Target, a bacterial NIPSNAP domain-containing protein (possibly a single domain of it): MENKVQEILIYKLKENTGHEFHKIMTEESVPLHKRKGLKIIYCAKSLHDVDSYCLIREFDSLEQLERSQEKFYSDDDWVNGPREKIVSLIVSSSRFISKKGFMS

Starting design, a 65-residue minibinder: MSAAELVLSEFPNVTPEIRKAAREAVALWFIAGASPEAVLRLLERRLGSPETARRILDAIERNFQ

A model of the two together, with the target as the first chain:
């Protein structure tokens, strides 16, 4: 029985910045997540709106999510790397946390 | 103007410590979809002042909620 959780983030981006945002995600954020041991399941522009972006990450538990994100977002490689570029493009965000495999 | 500088523009005297904490709080708000409670806790840890932390969170909420 899996106790893993998936975090789903939906970003609304500034008008006509979806390609730029995706480039930053694929070239900087995703590689940094991998180097720091965080698992990204999915990240892409919405098919219906290039300025709507989905990021899904996976964690072993809600507790592990909290610990690893606290460590990641305070890491100098994040702070001095893609953080400001990413923040500058986001208009708003929504987060939903679900059990893995909920939809079968 | 960045979202953090918009928040900081409401304050007459911004120390480097306050600027750094506000930038981190704003980033958490937008990138992680953090709750107001989580943002407040971060600010309290960084600044050691519940009053200053609340003022910054209130400014974030006024500008972006």
């Amino acid at each position: 029985m899996e106790n893993k959780v998936q975090e789903i983030l939906i970003y609304k981006l500034k008008e006509n910045t979806g390609h730029e945002f995706h480039k930053i995600m694929t070239e900087e954020s995703v590689p940094l997540h991998k180097r720091k041991g965080l698992k990204i399941i999915y990240c892409a522009k919405s098919l219906h709106d290039v300025d709507s972006y989905c990021l899904i990450r996976e964690f072993d538990s809600l507790e592990q999510l909290e610990r690893s994100q606290e460590k990641f977002y305070s890491d100098d490689d994040w702070v001095n790397g893609p953080r400001e570029k990413i923040v500058s493009l986001i208009v708003s965000s929504s987060r939903f946390i679900s059990k893995k495999g909920f939809m079968s | 103007m960045s979202a953090a500088e918009l928040v900081l523009s409401e304050f007459p005297n911004v120390t480097p410590e306050i600027r750094k904490a506000a930038r981190e709080a704003v980033a958490l708000w937008f990138i992680a979809g953090a709750s107001p409670e989580a943002v407040l806790r971060l600010l309290e840890r960084r600044l050691g002042s519940p009053e200053t932390a609340r003022r910054i969170l209130d400014a974030i909420e006024r500008n972006f909620q």

The site on the target combined helix residues, including E70, Y73, W78, R83 and V87, with strand residues such as L9, Y11, V91, S93 and R95, and the loop residue I90. Every structure and binding outcome described here was computed, and none was measured.

The starting binder met this site mainly through its second helix. Its A27 rested against target R83, its L28 and A32 against Y73, its F30 against I90 and V91, and its I31 against Y73, W78, I86 and V87. The backbones of binder F30, I31 and A32 hydrogen-bonded to target S93, Y11 and R95, respectively. From the third helix, binder R45 formed a salt bridge with target E70. This design was the first lead, and each trial was built on and compared with the current lead.

## Trial 1: A27V

Binding was evaluated for A27V, which was predicted to hurt it badly. Binder A27 had rested against target R83, and with valine there the complex could not be modelled reliably. The branched side chain probably needed more room than this face of the helix had.

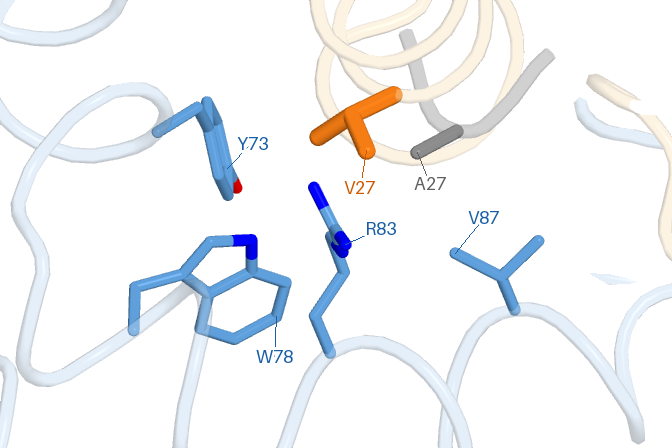
A27V beside target Y73, W78, R83 and V87, with the old side chain in gray, the new one in orange and target residues in blue. Here and below, any dashes link polar atoms that lie close in one sampled model; the description keeps to bonds found in a majority of the models.

## Trial 2: F30R

As long as F30R was included, the binder was predicted to fall far short of the current lead. Arginine kept the backbone hydrogen bond to target S93 and added a bond to the backbone of V91, but the ring's packing against I90 and V91 was gone. A polar contact was apparently a poor substitute for covering this hydrophobic patch.

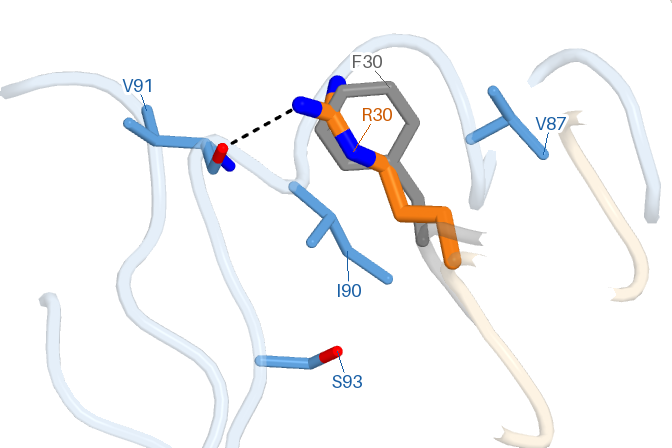
F30R with target V87, I90, V91 and S93.

## Trial 3: V26D/I31F

As far as binding the target went, V26D/I31F was predicted to be highly detrimental. Binder V26 had only grazed target V87, whereas I31 had been lodged among Y73, W78, I86 and V87. The variant found no dependable placement. A charge near a hydrophobic surface or a large ring in a confined space could each have been responsible.

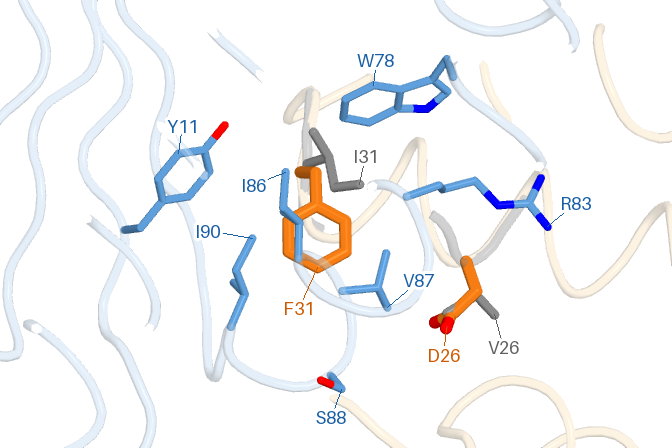
V26D/I31F laid onto the earlier pose, with target Y11, W78, R83, I86, V87, S88 and I90.

## Trial 4: R45H

Variant R45H, assessed against the target, showed a plain loss in predicted affinity. The salt bridge from binder R45 to target E70 disappeared, and histidine made no lasting contact in its place. Being shorter and mostly uncharged, it was probably unable to reach and pair with the glutamate.

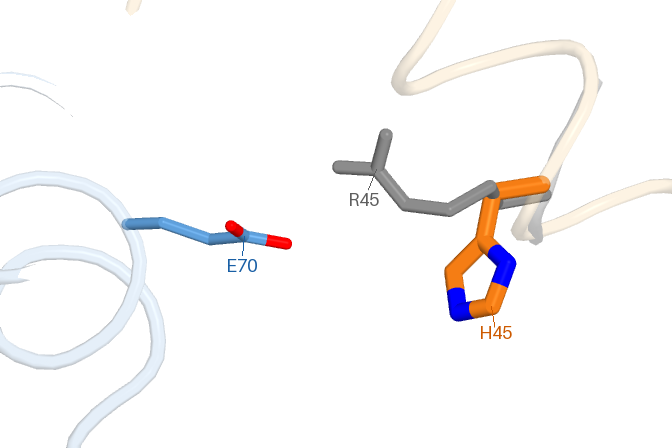
R45H with target E70.

## Trial 5: W29Y

Binding was evaluated for W29Y, and the prediction was a steep decline. Binder W29 had only brushed target S93, yet the tyrosine variant had no trustworthy bound structure. So light a contact did not explain the result; the tryptophan may have supported the binder's own fold.

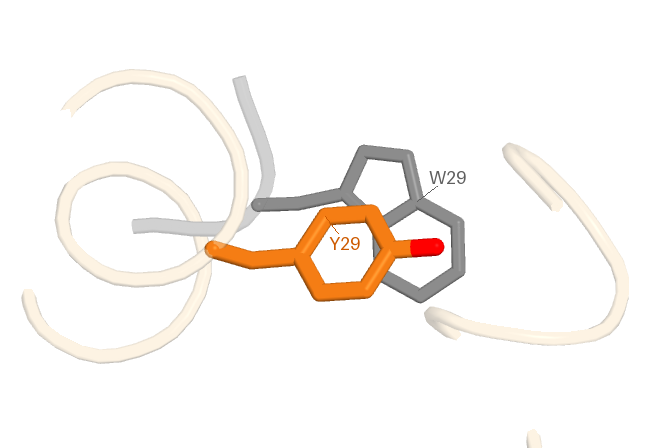
W29Y, with no target residue close enough to be drawn.

## Trial 6: G33Y

With G33Y included, the binder was expected to underperform the current lead by a wide margin. Binder G33, in the loop after the second helix, had lain lightly against target L9, S93 and R95. With tyrosine, the binding position became uncertain. The ring may have crowded the target's strands, or the turn may have needed a backbone shape that glycine adopts easily.

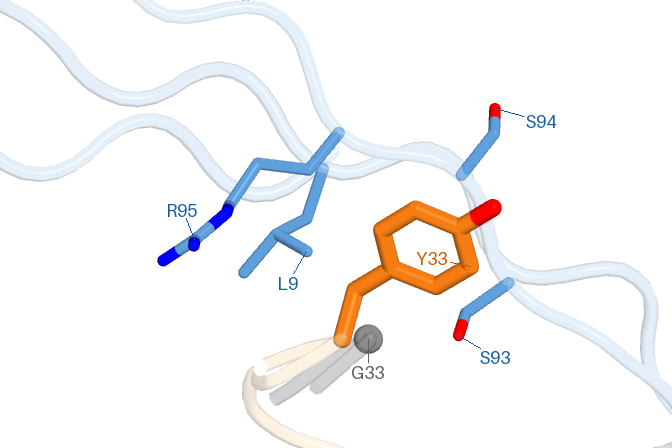
G33Y with target L9, S93, S94 and R95.

## Trial 7: I31S

For binding to the target, I31S was computed to be very harmful. Binder I31 had occupied the largely hydrophobic pocket around target W78, and the serine variant could not be placed there with any certainty. Burying a hydroxyl among these side chains was probably costly, and serine also favors a helix less.

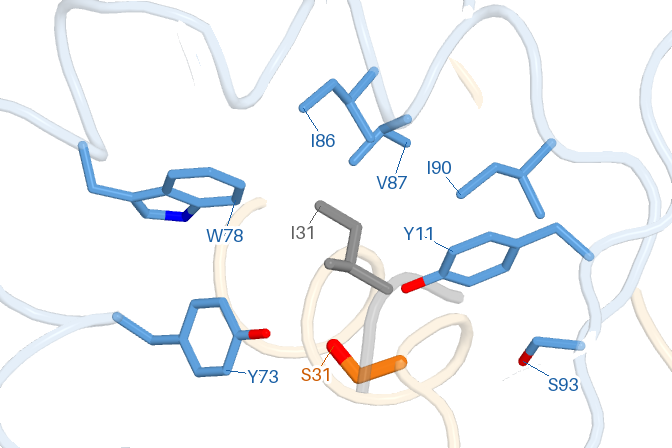
I31S laid onto the earlier pose, with target Y11, Y73, W78, I86, V87, I90 and S93.

## Trial 8: A32G

Variant A32G came out with a large loss in modelled affinity. Binder A32 had pressed against target Y73 while its backbone bonded to R95, and without its methyl group no reliable complex emerged. Glycine probably gave up that packing and loosened the end of the helix.

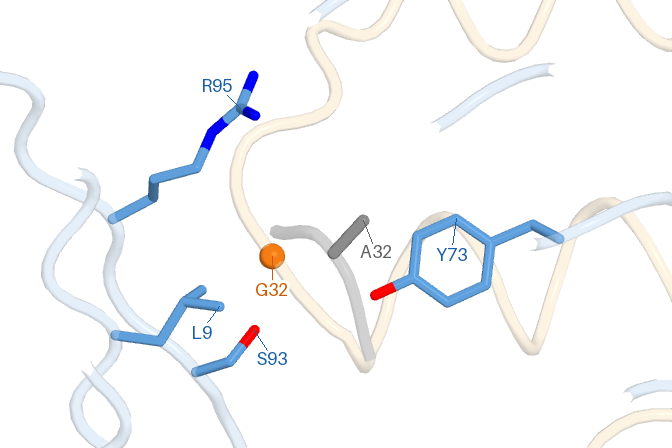
A32G laid onto the earlier pose, with target L9, Y73, S93 and R95.

## Trial 9: E24K/I31S

Binding was evaluated for E24K/I31S, which was predicted to weaken it severely. Binder E24 had made glancing contact with target S74 and R83, so lysine could have put like charges together, but the model was too uncertain to tell. I31S had been very damaging alone, which left the effect of E24K unknown.

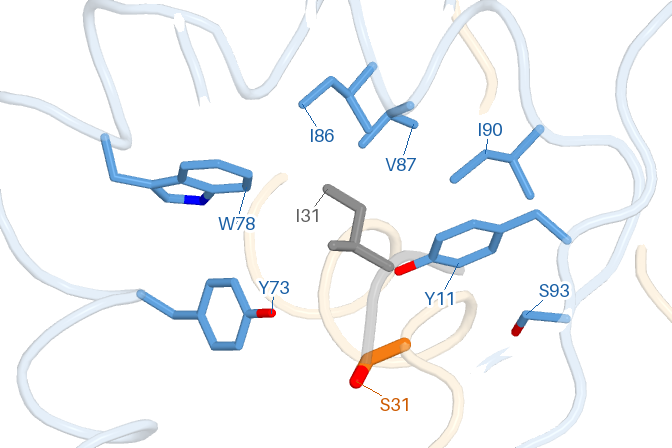
I31S from this variant laid onto the earlier pose, with target Y11, Y73, W78, I86, V87, I90 and S93.

## Trial 10: I31A

As long as I31A was included, the binder was predicted to outbind the current lead, and this variant became the new lead. Alanine kept the backbone hydrogen bond to target Y11 and the contact with W78, while giving up those with Y73, I86 and V87. Binder W29 gained a backbone hydrogen bond to target S93.

The smaller side chain may have let the helix settle closer to the target's strand. Size alone could not explain it, given the result with serine, but alanine is also nonpolar and well suited to a helix.

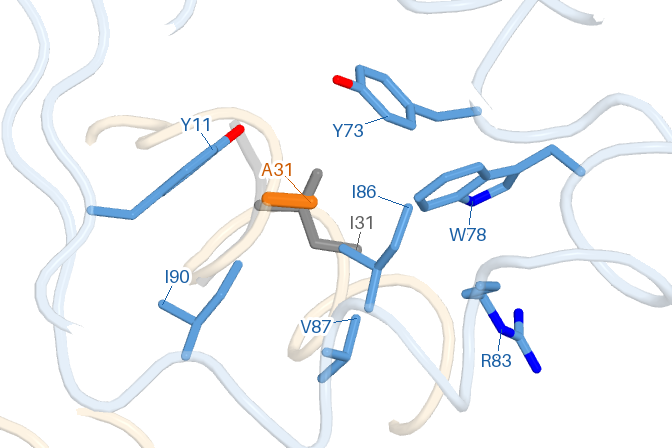
I31A with target Y11, Y73, W78, R83, I86, V87 and I90.

## Trial 11: A34K/S35P

As far as predicted binding went, A34K/S35P was strongly detrimental to the current lead, which now carried I31A. Binder A34 had skimmed target R95, and S35 had made no stable contact. The variant had no well-defined bound position. Lysine beside an arginine and proline stiffening the loop were both plausible causes, and this trial could not separate them.

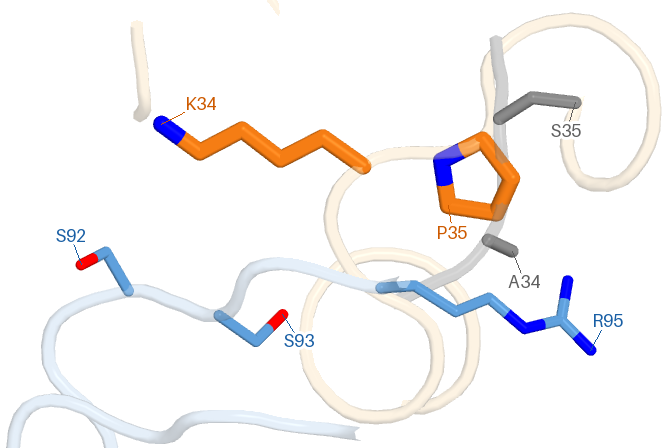
A34K/S35P laid onto the earlier pose, with target S92, S93 and R95.

## Trial 12: A32S

Variant A32S, set against the target, suffered a large drop in predicted affinity. Adding just a hydroxyl to binder A32, which had sat against target Y73, left the complex in doubt. Together with A32G, this suggested that the position needed a nonpolar contact, alanine's preference for helices, or both.

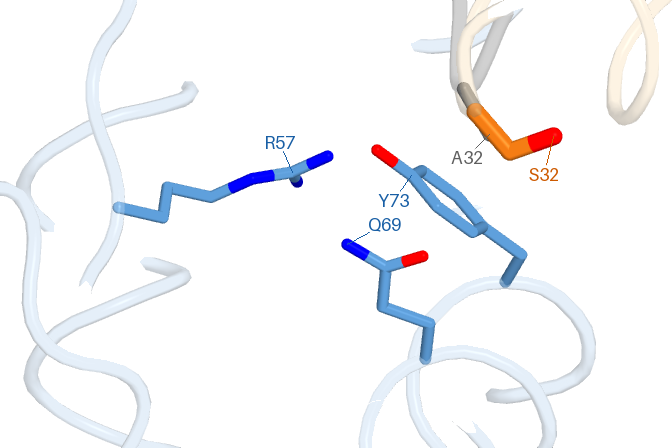
A32S with target R57, Q69 and Y73.

## Trial 13: A27G/A34K

Binding was evaluated for A27G/A34K, which was computed to impair it greatly. The mutations removed the binder methyl group that had met target R83 and added a positive charge near target R95. No credible complex resulted. A34K had now featured in two unfavorable pairs, which made it a suspect without isolating it.

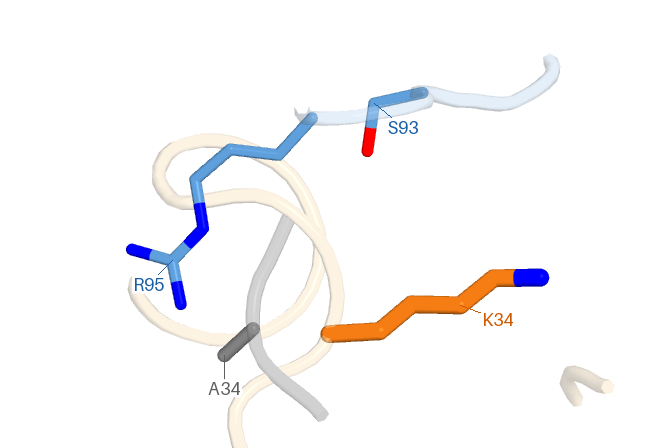
A34K from this variant, with target S93 and R95.

## Trial 14: A32L/G33V

With A32L/G33V in place, the binder was expected to trail the current lead by a long way. Binder A32 had met target Y73, and G33 had lain close to L9, S93 and R95. The variant could not be positioned reliably. Both side chains grew where the binder ran close to the target, so crowding was likely, though neither could be singled out.

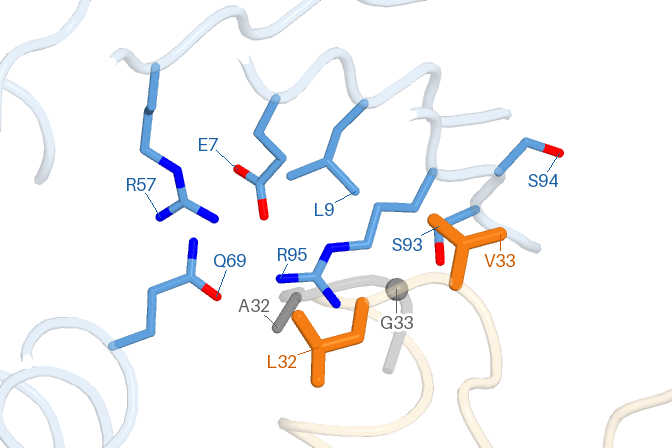
A32L/G33V laid onto the earlier pose, with target E7, L9, R57, Q69, S93, S94 and R95.

## Trial 15: A34K

As for binding the target, A34K alone was predicted to be highly detrimental. Where alanine had only skimmed target R95, the binder's lysine formed a salt bridge with E66 and a hydrogen bond with Q69, but it also lay against R95, bringing two positive charges together. That repulsion may have outweighed the new bonds. This mutation could have accounted for the losses in trials 11 and 13 by itself.

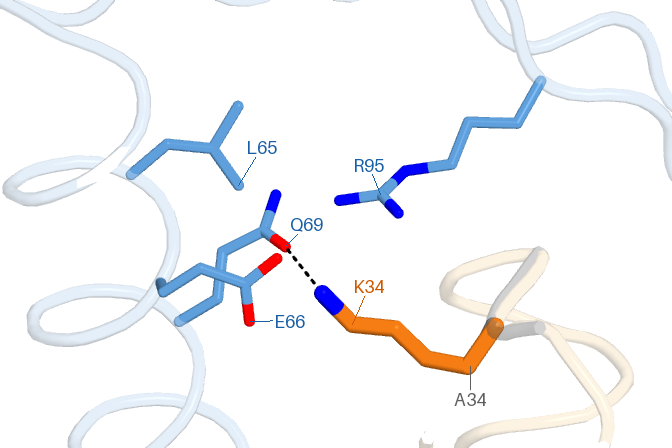
A34K with target L65, E66, Q69 and R95.

## Trial 16: S35P

Variant S35P, assessed by itself, gave a clear loss in modelled affinity, milder than when paired with A34K. Proline brushed target R95, where serine had made no lasting contact, and binder A31 gained a backbone hydrogen bond to target Y73. These additions did not explain the decline; proline may have constrained the loop unfavorably.

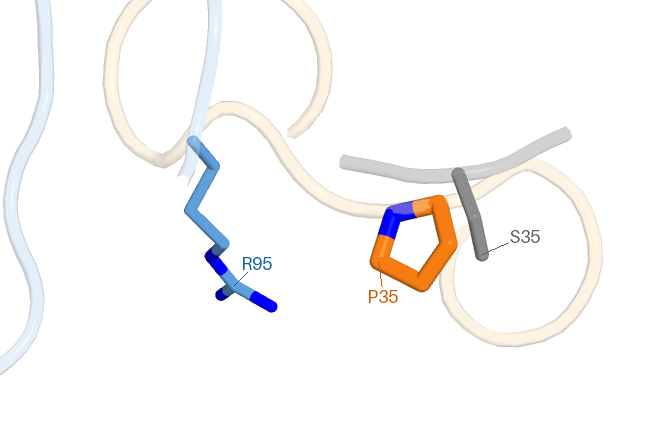
S35P with target R95.

## Trial 17: A31K

Binding was evaluated for A31K, which was predicted to hurt it severely. Binder A31 had fitted against target W78 with its backbone bonded to Y11, and lysine left no dependable complex. A long, charged side chain was probably incompatible with a pocket that had preferred alanine to both isoleucine and serine.

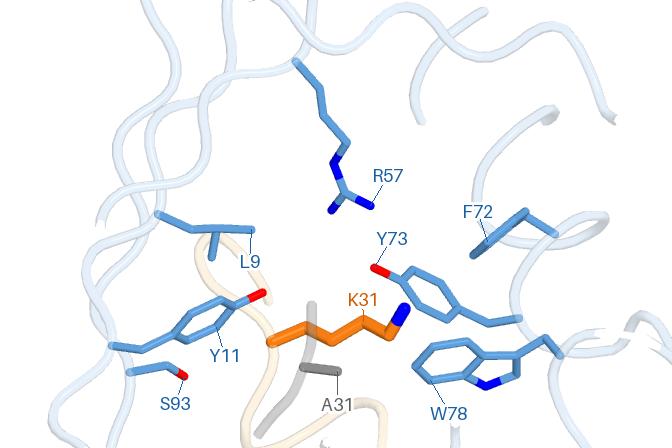
A31K laid onto the earlier pose, with target L9, Y11, R57, F72, Y73, W78 and S93.

## Trial 18: A32L

As long as A32L was included, the binder was predicted to do far worse than the current lead. Even without G33V, enlarging the binder side chain beside target Y73 made the bound structure unreliable. With glycine, serine and leucine all disfavored, the space appeared to fit a methyl group and little else.

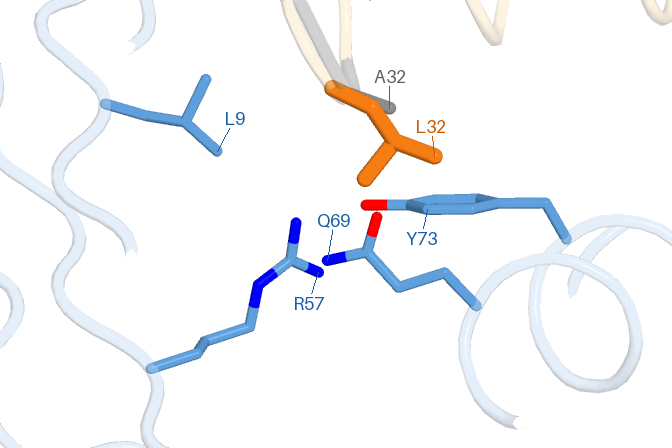
A32L laid onto the earlier pose, with target L9, R57, Q69 and Y73.

## Trial 19: L6R/A27G

As far as binding the target went, L6R/A27G was predicted to be beneficial, and both mutations were carried forward. Binder position 6, in the first helix, made no stable target contact as either leucine or arginine. G27 gave up alanine's contact with target R83 and lightly touched V87. The backbone hydrogen bonds from binder W29 to target S93 and from binder A32 to target R95 were lost.

These contacts did not explain the gain. Extra room at position 27 would fit the poor result with valine, while R6 might have acted through the binder's fold or overall charge. Neither mutation was tested alone.

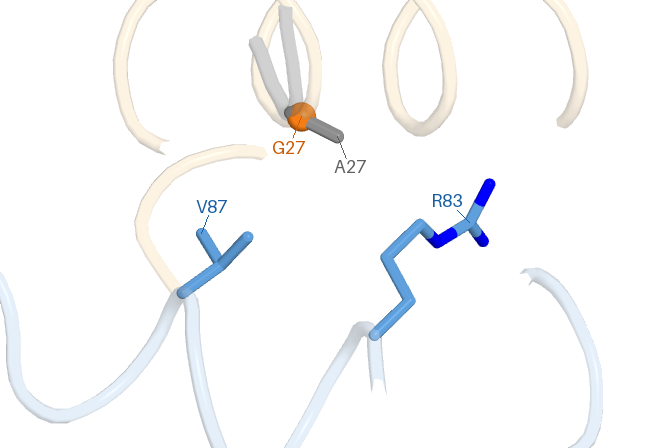
A27G from this variant, with target R83 and V87.

## The final design

The best design overall carried L6R/A27G/I31A. It was predicted to bind far better than the starting design, and its interface was modelled with confidence.

Final sequence: MSAAERVLSEFPNVTPEIRKAAREAVGLWFAAGASPEAVLRLLERRLGSPETARRILDAIERNFQ

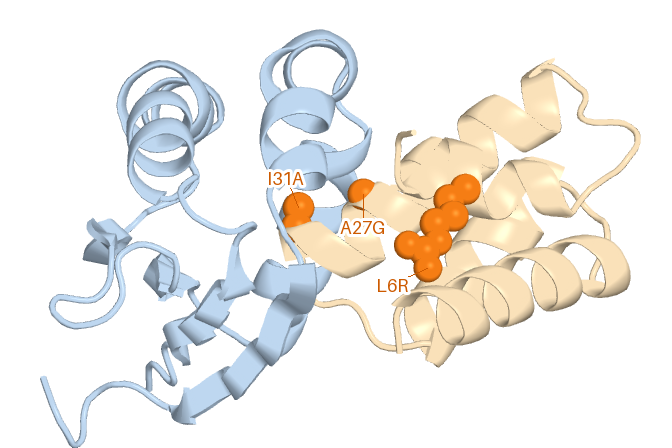
The whole final complex, with the target in pale blue, the binder in pale orange and the side chains that differ from the start as orange spheres.

## What the target wants

The predictions favored a closely fitting helix, with the interface carried by binder L28, F30, A31 and A32 and supported by R45. F30 covered target V87, I90 and V91, and its hydrophobic ring was much preferred to arginine. Position 31, against target W78, did best with a small nonpolar side chain, as did position 32, against Y73. L28 also lay against Y73 but was never varied. Backbone hydrogen bonds from binder positions 30 and 31 to target S93 and Y11 were present in both the starting and final designs, and a long, positive side chain at position 45 suited target E70.

The predictions argued against bulk at binder positions 27 and 31 to 33, polar side chains at 31 and 32, glycine at 32, lysine at 34 beside target R95, and proline at 35. They also favored keeping binder W29 and G33 despite their light contacts. Glycine at 27 and arginine at 6 were supported only as a pair. Overall, added contacts were a poor guide to predicted affinity, and small side chains at the center of this site were favored over larger ones.